# Side-chain replacements in a minibinder against a surface-adhesin protein E-like domain

The target was a surface-adhesin protein E-like domain-containing protein from Gemmatimonadota.

Target sequence, possibly a single domain: MSAAGRELSCAVLPLSAAALPLTAQGGWKNIGRTSSGNAVFVDPRTVKRAAGLVSATVRIVFTTPVKVPNGVWGSSKTTATFDCGKRSLAAKENIFYADARGTKVVQRVVNKQPGFGPALGGSLGGVALDYLCSRS

Starting binder: MVVIIMISKEEFEKIKKLFEDLKRKGLLEGGIEITYKDGKLIMKSTNPKYSDKLSFRLYMILDVLPKKEQ

Folding the sequences together gives this model.
Amino acid sequence: MSAAGRELSCAVLPLSAAALPLTAQGGWKNIGRTSSGNAVFVDPRTVKRAAGLVSATVRIVFTTPVKVPNGVWGSSKTTATFDCGKRSLAAKENIFYADARGTKVVQRVVNKQPGFGPALGGSLGGVALDYLCSRS
Amino acid sequence: MVVIIMISKEEFEKIKKLFEDLKRKGLLEGGIEITYKDGKLIMKSTNPKYSDKLSFRLYMILDVLPKKEQ
């Protein structure tokens, strides 16, 4: 134990002795709120960028659960492609959950040929596009 | 595909105006029909080329409606 301090001088001991806490990076990152106050999150592991397009999985938690004939929607998860230049998105899949944590599926919508539409400011699409297209 | 959400008549009228404005501005593609019956907003896609623009439009509705309690 005595000799460990000097060999890792390449930036002091920030990286070698303590494992970097990479195990939690698969969690959801809060990226803002919609105009109605619903929290929006992105899964950073799903973000893929190519030629002005960004695909990602995003999540919204509804402050007031949405009433539907077969229950409620407390949250949802959306997989979509965002076009930064045209400020639009195309949603491939939406899963609506009864609970805020996203454990009880109420409805799943899969879009075989998703079409692009505008990412309106203050909406889930606008919040997500602004974050994803701002280049971290 | 059909999406049904429980809303008030007043909320429906706001959504109807939003859709008409977006359609006039060319920002709302793909035939989406909305109707109101028995406390329900009923949204139906009528454009087979874009069979599922409903899910995208649903978020527009959910995020711009004033929420009271439902």

All structures and binding outcomes here were computed, and none was tested by experiment.

## 1. Y50→K + L62→A

With Y50→K + L62→A, predicted binding was essentially untouched, and the starting design remained the running best. In the binder's second helix, L62 had rested against target F62, V66 and W73. Alanine lost these hydrophobic contacts, while K50 only grazed target Q113, and the binder shifted. The contacts did not explain why the loss cost so little.

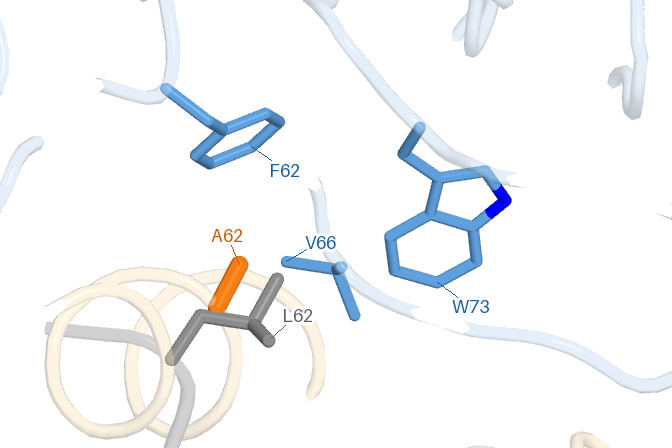
Binder L62→A beside target F62, V66 and W73, with the old side chain gray, the new one orange and target residues blue. Only one of the repeated predictions is pictured each time, with dashes for its possible hydrogen bonds; the text counts only contacts that most of the models share.

## 2. D52→F + L58→Q + K67→E

In the model, D52→F + L58→Q + K67→E was a large loss for binding. Binder D52 had lain against target N111, L58 against target W73 and F96, and loop residue K67 had brushed target T64. The variant could not be placed reliably. A polar amide may have suited the aromatic patch poorly, but no replacement was tested separately.

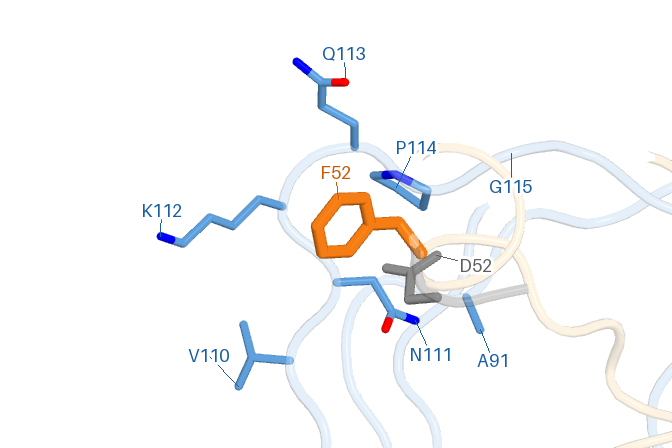
Binder D52→F, overlaid on the earlier pose, near target N111, Q113 and G115.

## 3. Y59→Q + K67→P

The variant Y59→Q + K67→P was predicted to be strongly affinity-enhancing and became the running best. In the second helix, Y59 had hydrogen-bonded to target S76 and T78 and pressed against F96 and L124. Glutamine kept the bond to S76 and lay against target F62 and F96. In the binder's tail, P67 met target S36.

The binder shifted, and its S55 traded a hydrogen bond with target N94 for one with Q107 while settling against W73 and F96. A slimmer residue at 59 may have let the helix seat better, or proline may have stiffened the tail; their shares could not be separated.

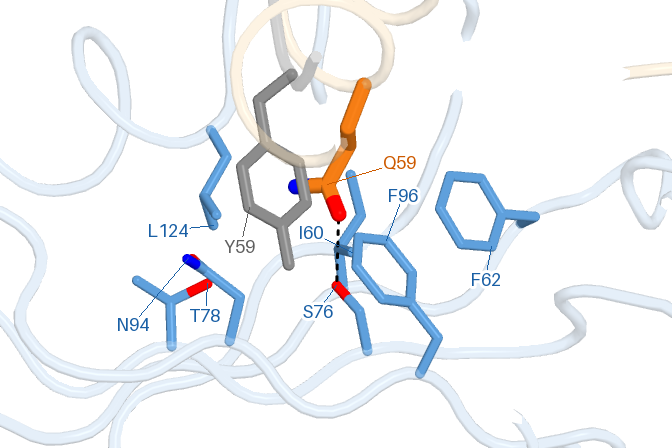
Binder Y59→Q among target F62, S76, T78, F96 and L124.

## 4. D52→Y + R57→F + D63→Y

Carrying D52→Y + R57→F + D63→Y, the binder was expected to attach far less firmly. D63, late in the second helix, had made backbone hydrogen bonds with target S35 and S36 and bonded to the backbone of target L124. Tyrosine only leaned on target G121, and neither Y52 nor F57 found a lasting partner. The binder moved, and its S55 lost the recently gained contacts. A bulky ring probably fitted poorly where a small carboxylate had met the target's main chain.

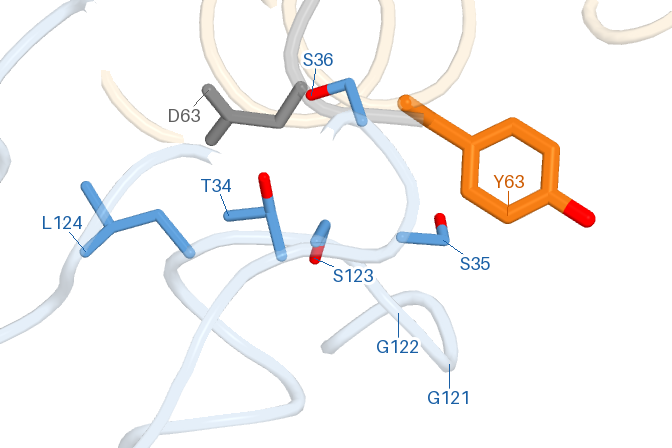
Binder D63→Y near target S35, S36, G121 and L124.

## 5. M60→Q

M60→Q left the design an about equally good binder in the prediction and was not kept. In the second helix, methionine had touched target L120 and S123. Glutamine gave up L120 but added a hydrogen bond to S123, so a polar gain plausibly offset a hydrophobic loss.

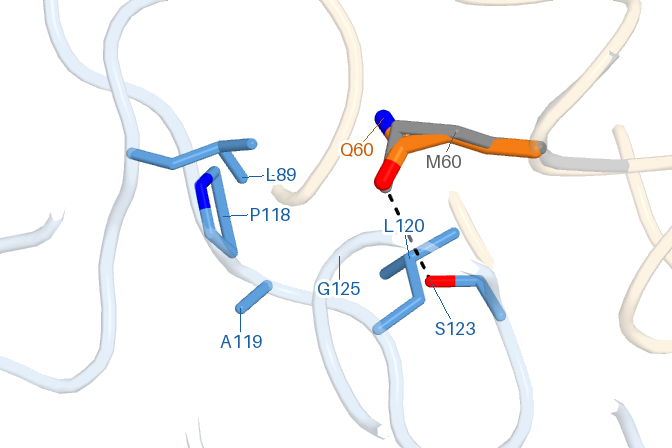
Binder M60→Q beside target A119, L120 and S123.

## 6. D63→L + V64→L

Upon D63→L + V64→L, the complex was predicted to form far less readily. Binder D63 had bridged the target loops bearing S36 and L124, with V64 against target G122 and S123. No dependable arrangement emerged for the variant. Leucine cannot accept the hydrogen bonds that aspartate's side chain can, although added bulk at 64 may also have mattered.

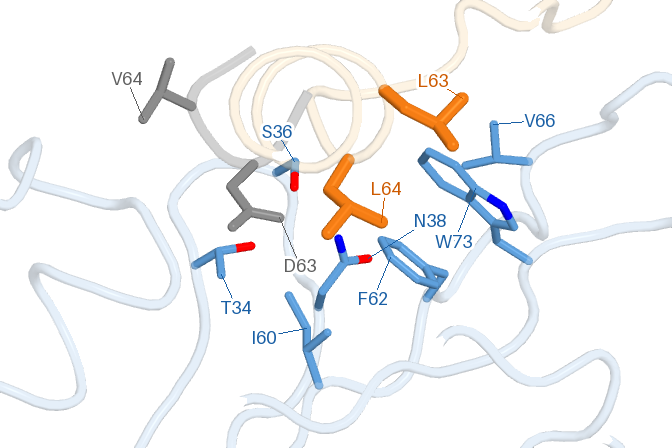
Binder D63→L + V64→L, overlaid on the earlier pose, near target T34, S36, N38 and F62.

## 7. M6→E + D52→S

With M6→E + D52→S, modelled binding was about unchanged, and neither replacement was retained. In the binder's first strand, glutamate lost methionine's contacts with target V68 and P69 but kept the bond to target K67, which ran between backbones and so needed no particular side chain. Binder S52 hydrogen-bonded to target N111, which aspartate had simply touched. Both positions appeared tolerant, unless opposing effects cancelled.

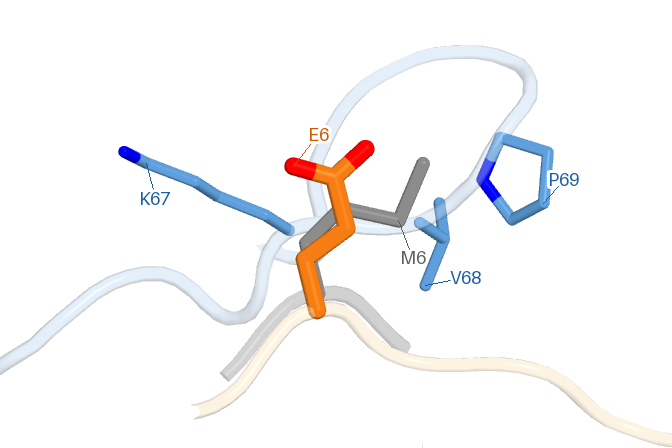
Binder M6→E alongside target K67, V68 and P69.

## 8. I5→V + S55→I

By the computation, I5→V + S55→I was a loss for binding. Valine preserved the first strand's contact with target V66. Binder I55 still met target W73 and F96 and reached V109, but touched Q107 without serine's hydrogen bond. The extra hydrophobic surface may not have repaid that loss, though the shorter residue at 5 could have contributed.

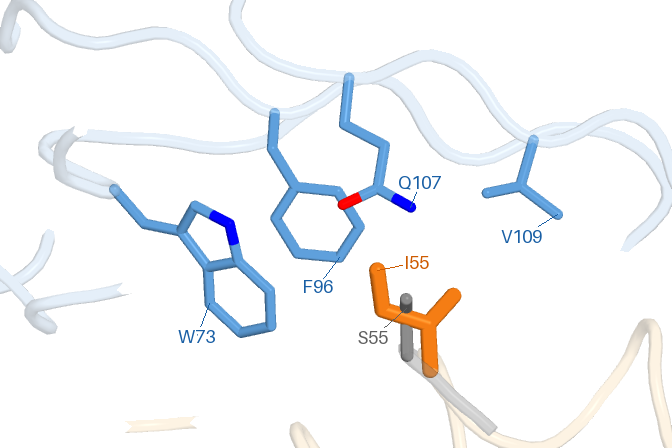
Binder S55→I facing target W73, F96, Q107 and V109.

## 9. I5→S + L58→F + D63→Q

The variant I5→S + L58→F + D63→Q was predicted to be strongly affinity-reducing. Binder I5 had rested on target V66, whereas L58 had no lasting contact in the running best. The variant's position on the target was uncertain. Glutamine, longer than aspartate and uncharged, may have failed to reproduce the bonding of binder D63, and serine offered V66 little hydrophobic surface.

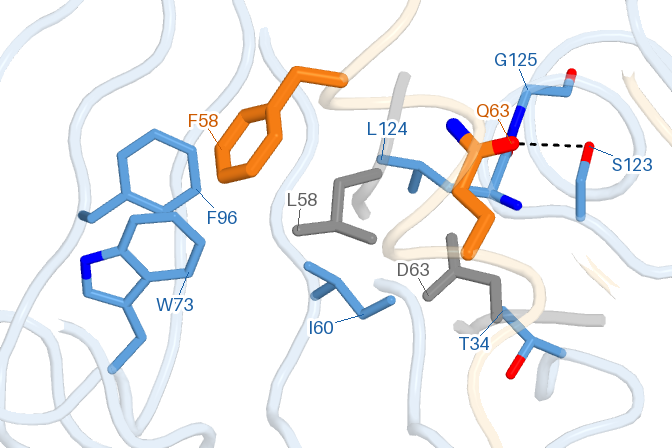
Binder D63→Q + L58→F near target T34, W73, F96 and L124.

## 10. F56→L

Carrying F56→L, the binder was expected to attach more firmly, and this variant became the running best. In the second helix, phenylalanine had contacted target T78, L89, A91, N94 and L124; leucine kept only N94. Elsewhere, however, binder K53 and R57 gained hydrogen bonds to the backbones of target G115 and P118, respectively, and binder M60 reached target A119, although binder L27 left P118.

The gain belonged to this replacement alone. The smaller side chain probably let its neighbors approach the target loop, a reminder that a residue rich in contacts can still hold back the rest of an interface.

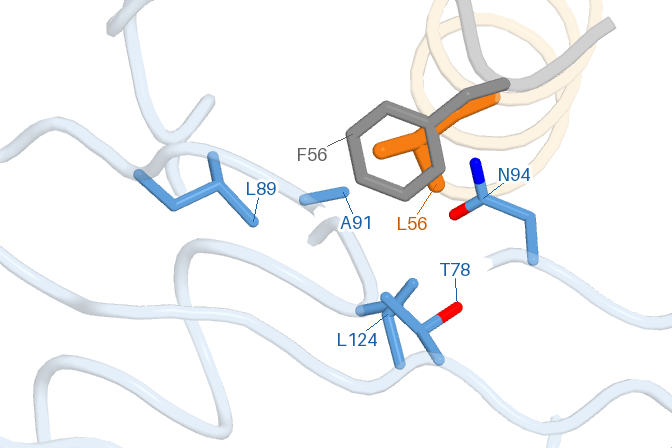
Binder F56→L among target T78, L89, A91, N94 and L124.

## 11. V3→I + R57→Y + M60→L

V3→I + R57→Y + M60→L left the design a far weaker binder in the prediction. Tyrosine lost arginine's bond to the backbone of target P118, and L60 kept target L120 but not L89, A119 or S123. In the first strand, I3 only skimmed target W73, on which valine had rested. The binder shifted, and its K53 lost the bond to target G115. A loosened hold on that loop was a plausible cause.

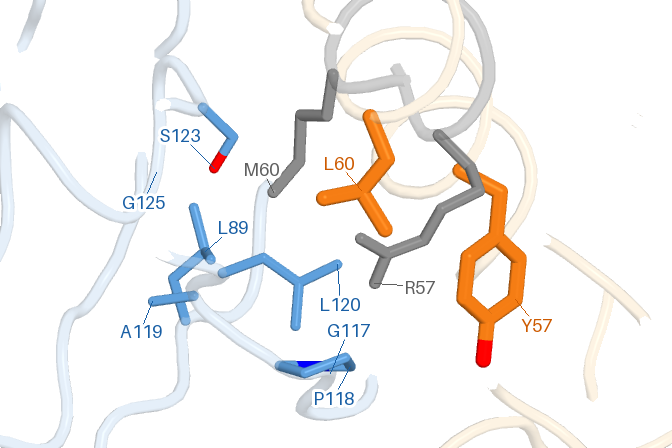
Binder M60→L + R57→Y beside target L89, P118, L120 and S123.

## 12. R57→E + D63→N

Upon R57→E + D63→N, the modelled complex formed far less readily, with no trustworthy geometry. Binder R57 had bonded to the backbone of target P118, and the partners of binder D63 by now included target N38. Glutamate cannot donate a hydrogen bond to a backbone carbonyl, while asparagine keeps aspartate's size but loses its charge. Either change could have been responsible.

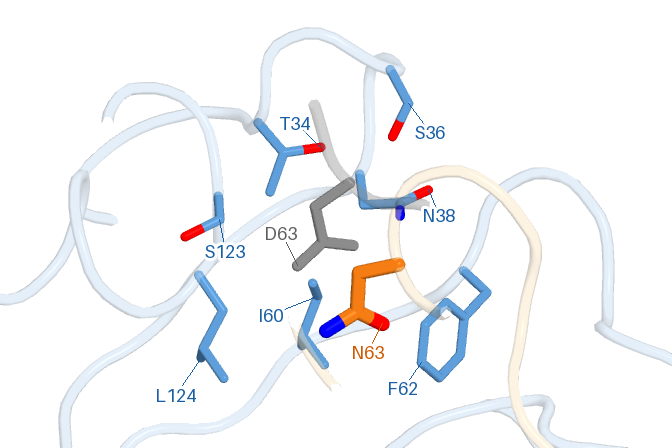
Binder D63→N, overlaid on the earlier pose, near target T34, S36, N38 and L124.

## 13. G26→W + L65→Q

With G26→W + L65→Q, predicted binding was severely compromised. Both residues lay in binder loops, G26 just reaching target P118 and L65 pairing its backbone with that of target S36. The variant could not be positioned with confidence. Tryptophan may have crowded the target or strained a loop that needed glycine, but the contacts did not settle the cause.

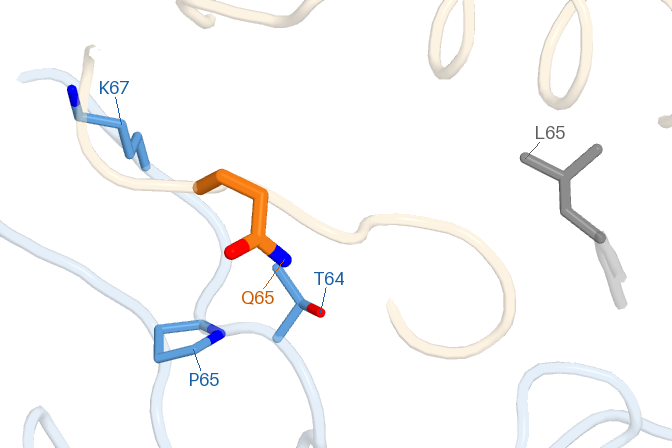
Binder L65→Q, overlaid on the earlier pose, near target T64, P65 and K67.

## 14. I4→G + I5→Q + D63→Y

In the model, I4→G + I5→Q + D63→Y was a large loss for binding, and no reliable complex emerged. Binder I4 and I5 had lain against target P69 and V66, respectively. Removing these strand-favoring isoleucines may have loosened the first strand, while tyrosine probably disrupted the polar network around binder position 63, as in variant 4.

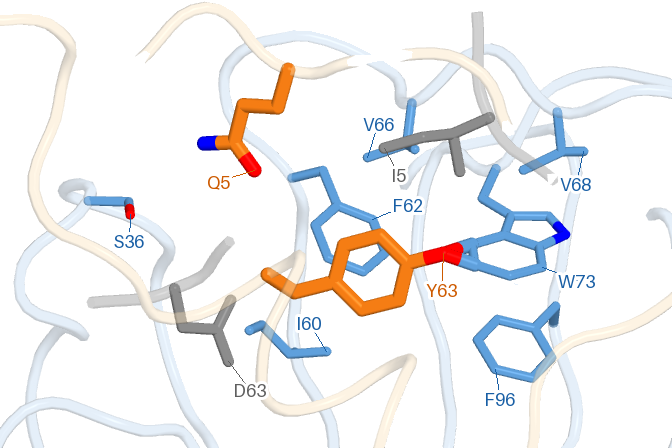
Binder D63→Y + I5→Q near target S36, F62, V66 and W73.

## 15. K53→R + M60→Q + V64→A

The variant K53→R + M60→Q + V64→A was predicted to be affinity-enhancing and became the running best. Along the second helix, arginine preserved lysine's bonds to the backbones of target G115 and F116. Q60 gave up target L89 and A119 but hydrogen-bonded to S123 and the backbone of L120 and touched L124. A64 only brushed the target around S123, where valine had rested.

M60→Q alone had made little difference in variant 5, before F56→L. Its value may therefore have depended on smaller neighbors at 56 or 64, or the gain may have come from the other replacements.

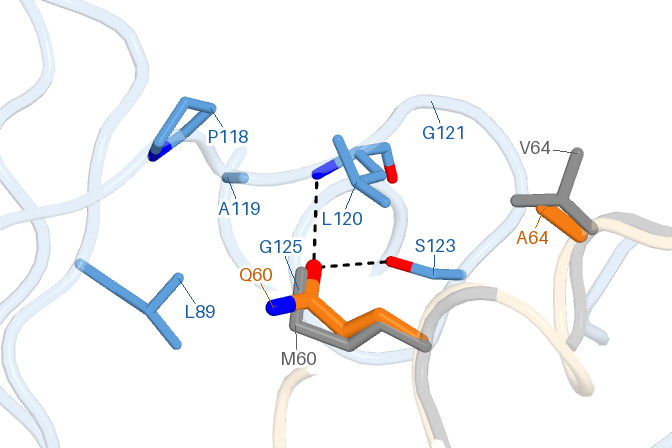
Binder M60→Q + V64→A beside target L89, L120, G121 and S123.

## 16. L22→Q + I61→M + D63→Y

Carrying L22→Q + I61→M + D63→Y, the binder was expected to attach far less firmly, and its placement was unresolved. Target L120 had been covered by L22 of the binder's first helix and grazed by binder I61. Glutamine may have made a poor partner for that leucine, and the loss of the hydrogen bonds of binder D63 was again a likely contributor.

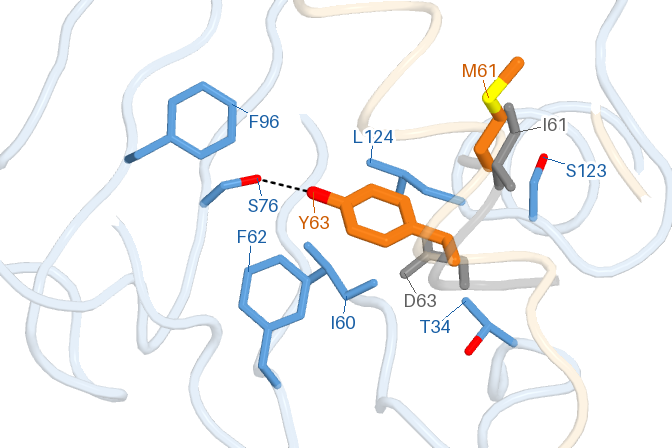
Binder D63→Y + I61→M near target T34, F62, S123 and L124.

## What the predictions favored

The overall best was variant 15, which carried K53→R + F56→L + Y59→Q + M60→Q + V64→A + K67→P. It was predicted to bind far better than the starting design, with a confidently modelled interface.

Final binder: MVVIIMISKEEFEKIKKLFEDLKRKGLLEGGIEITYKDGKLIMKSTNPKYSDRLSLRLQQILDALPPKEQ

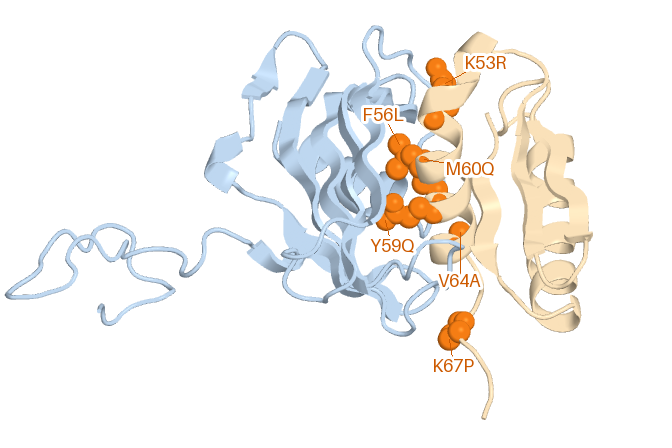
The whole final complex, with the target pale blue, the binder pale orange and side chains that differ from the start as orange spheres.

The predictions favored a second helix that offered hydrogen bonds to the target's loops, especially their backbone. Aspartate at binder position 63 linked target T34, S35, S36 and N38 with L124. Every variant that replaced it fared far worse, even with asparagine, although none changed it alone. Long hydrogen-bond donors suited binder positions 53 and 57, facing target G115, F116 and P118, and glutamine or methionine suited 60, beside target L120 and S123.

Moderate size was favored in the middle of that helix: leucine over phenylalanine at 56 and, on evidence from paired replacements, glutamine at 59 for target S76 and serine at 55 for target Q107. Hydrophobic residues flanked these positions, with binder V3, I4 and I5 on target W73, P69 and V66, and binder L22 on target L120. Binder positions 6, 50 and 62 appeared more forgiving, as did 52 toward serine.

The predictions disfavored combinations that removed binder D63 or R57, introduced aromatic bulk at 26, 52, 57 or 63, or made positions 5 and 22 polar. Against this target, well-placed hydrogen bonds appeared to count for more than added hydrophobic bulk.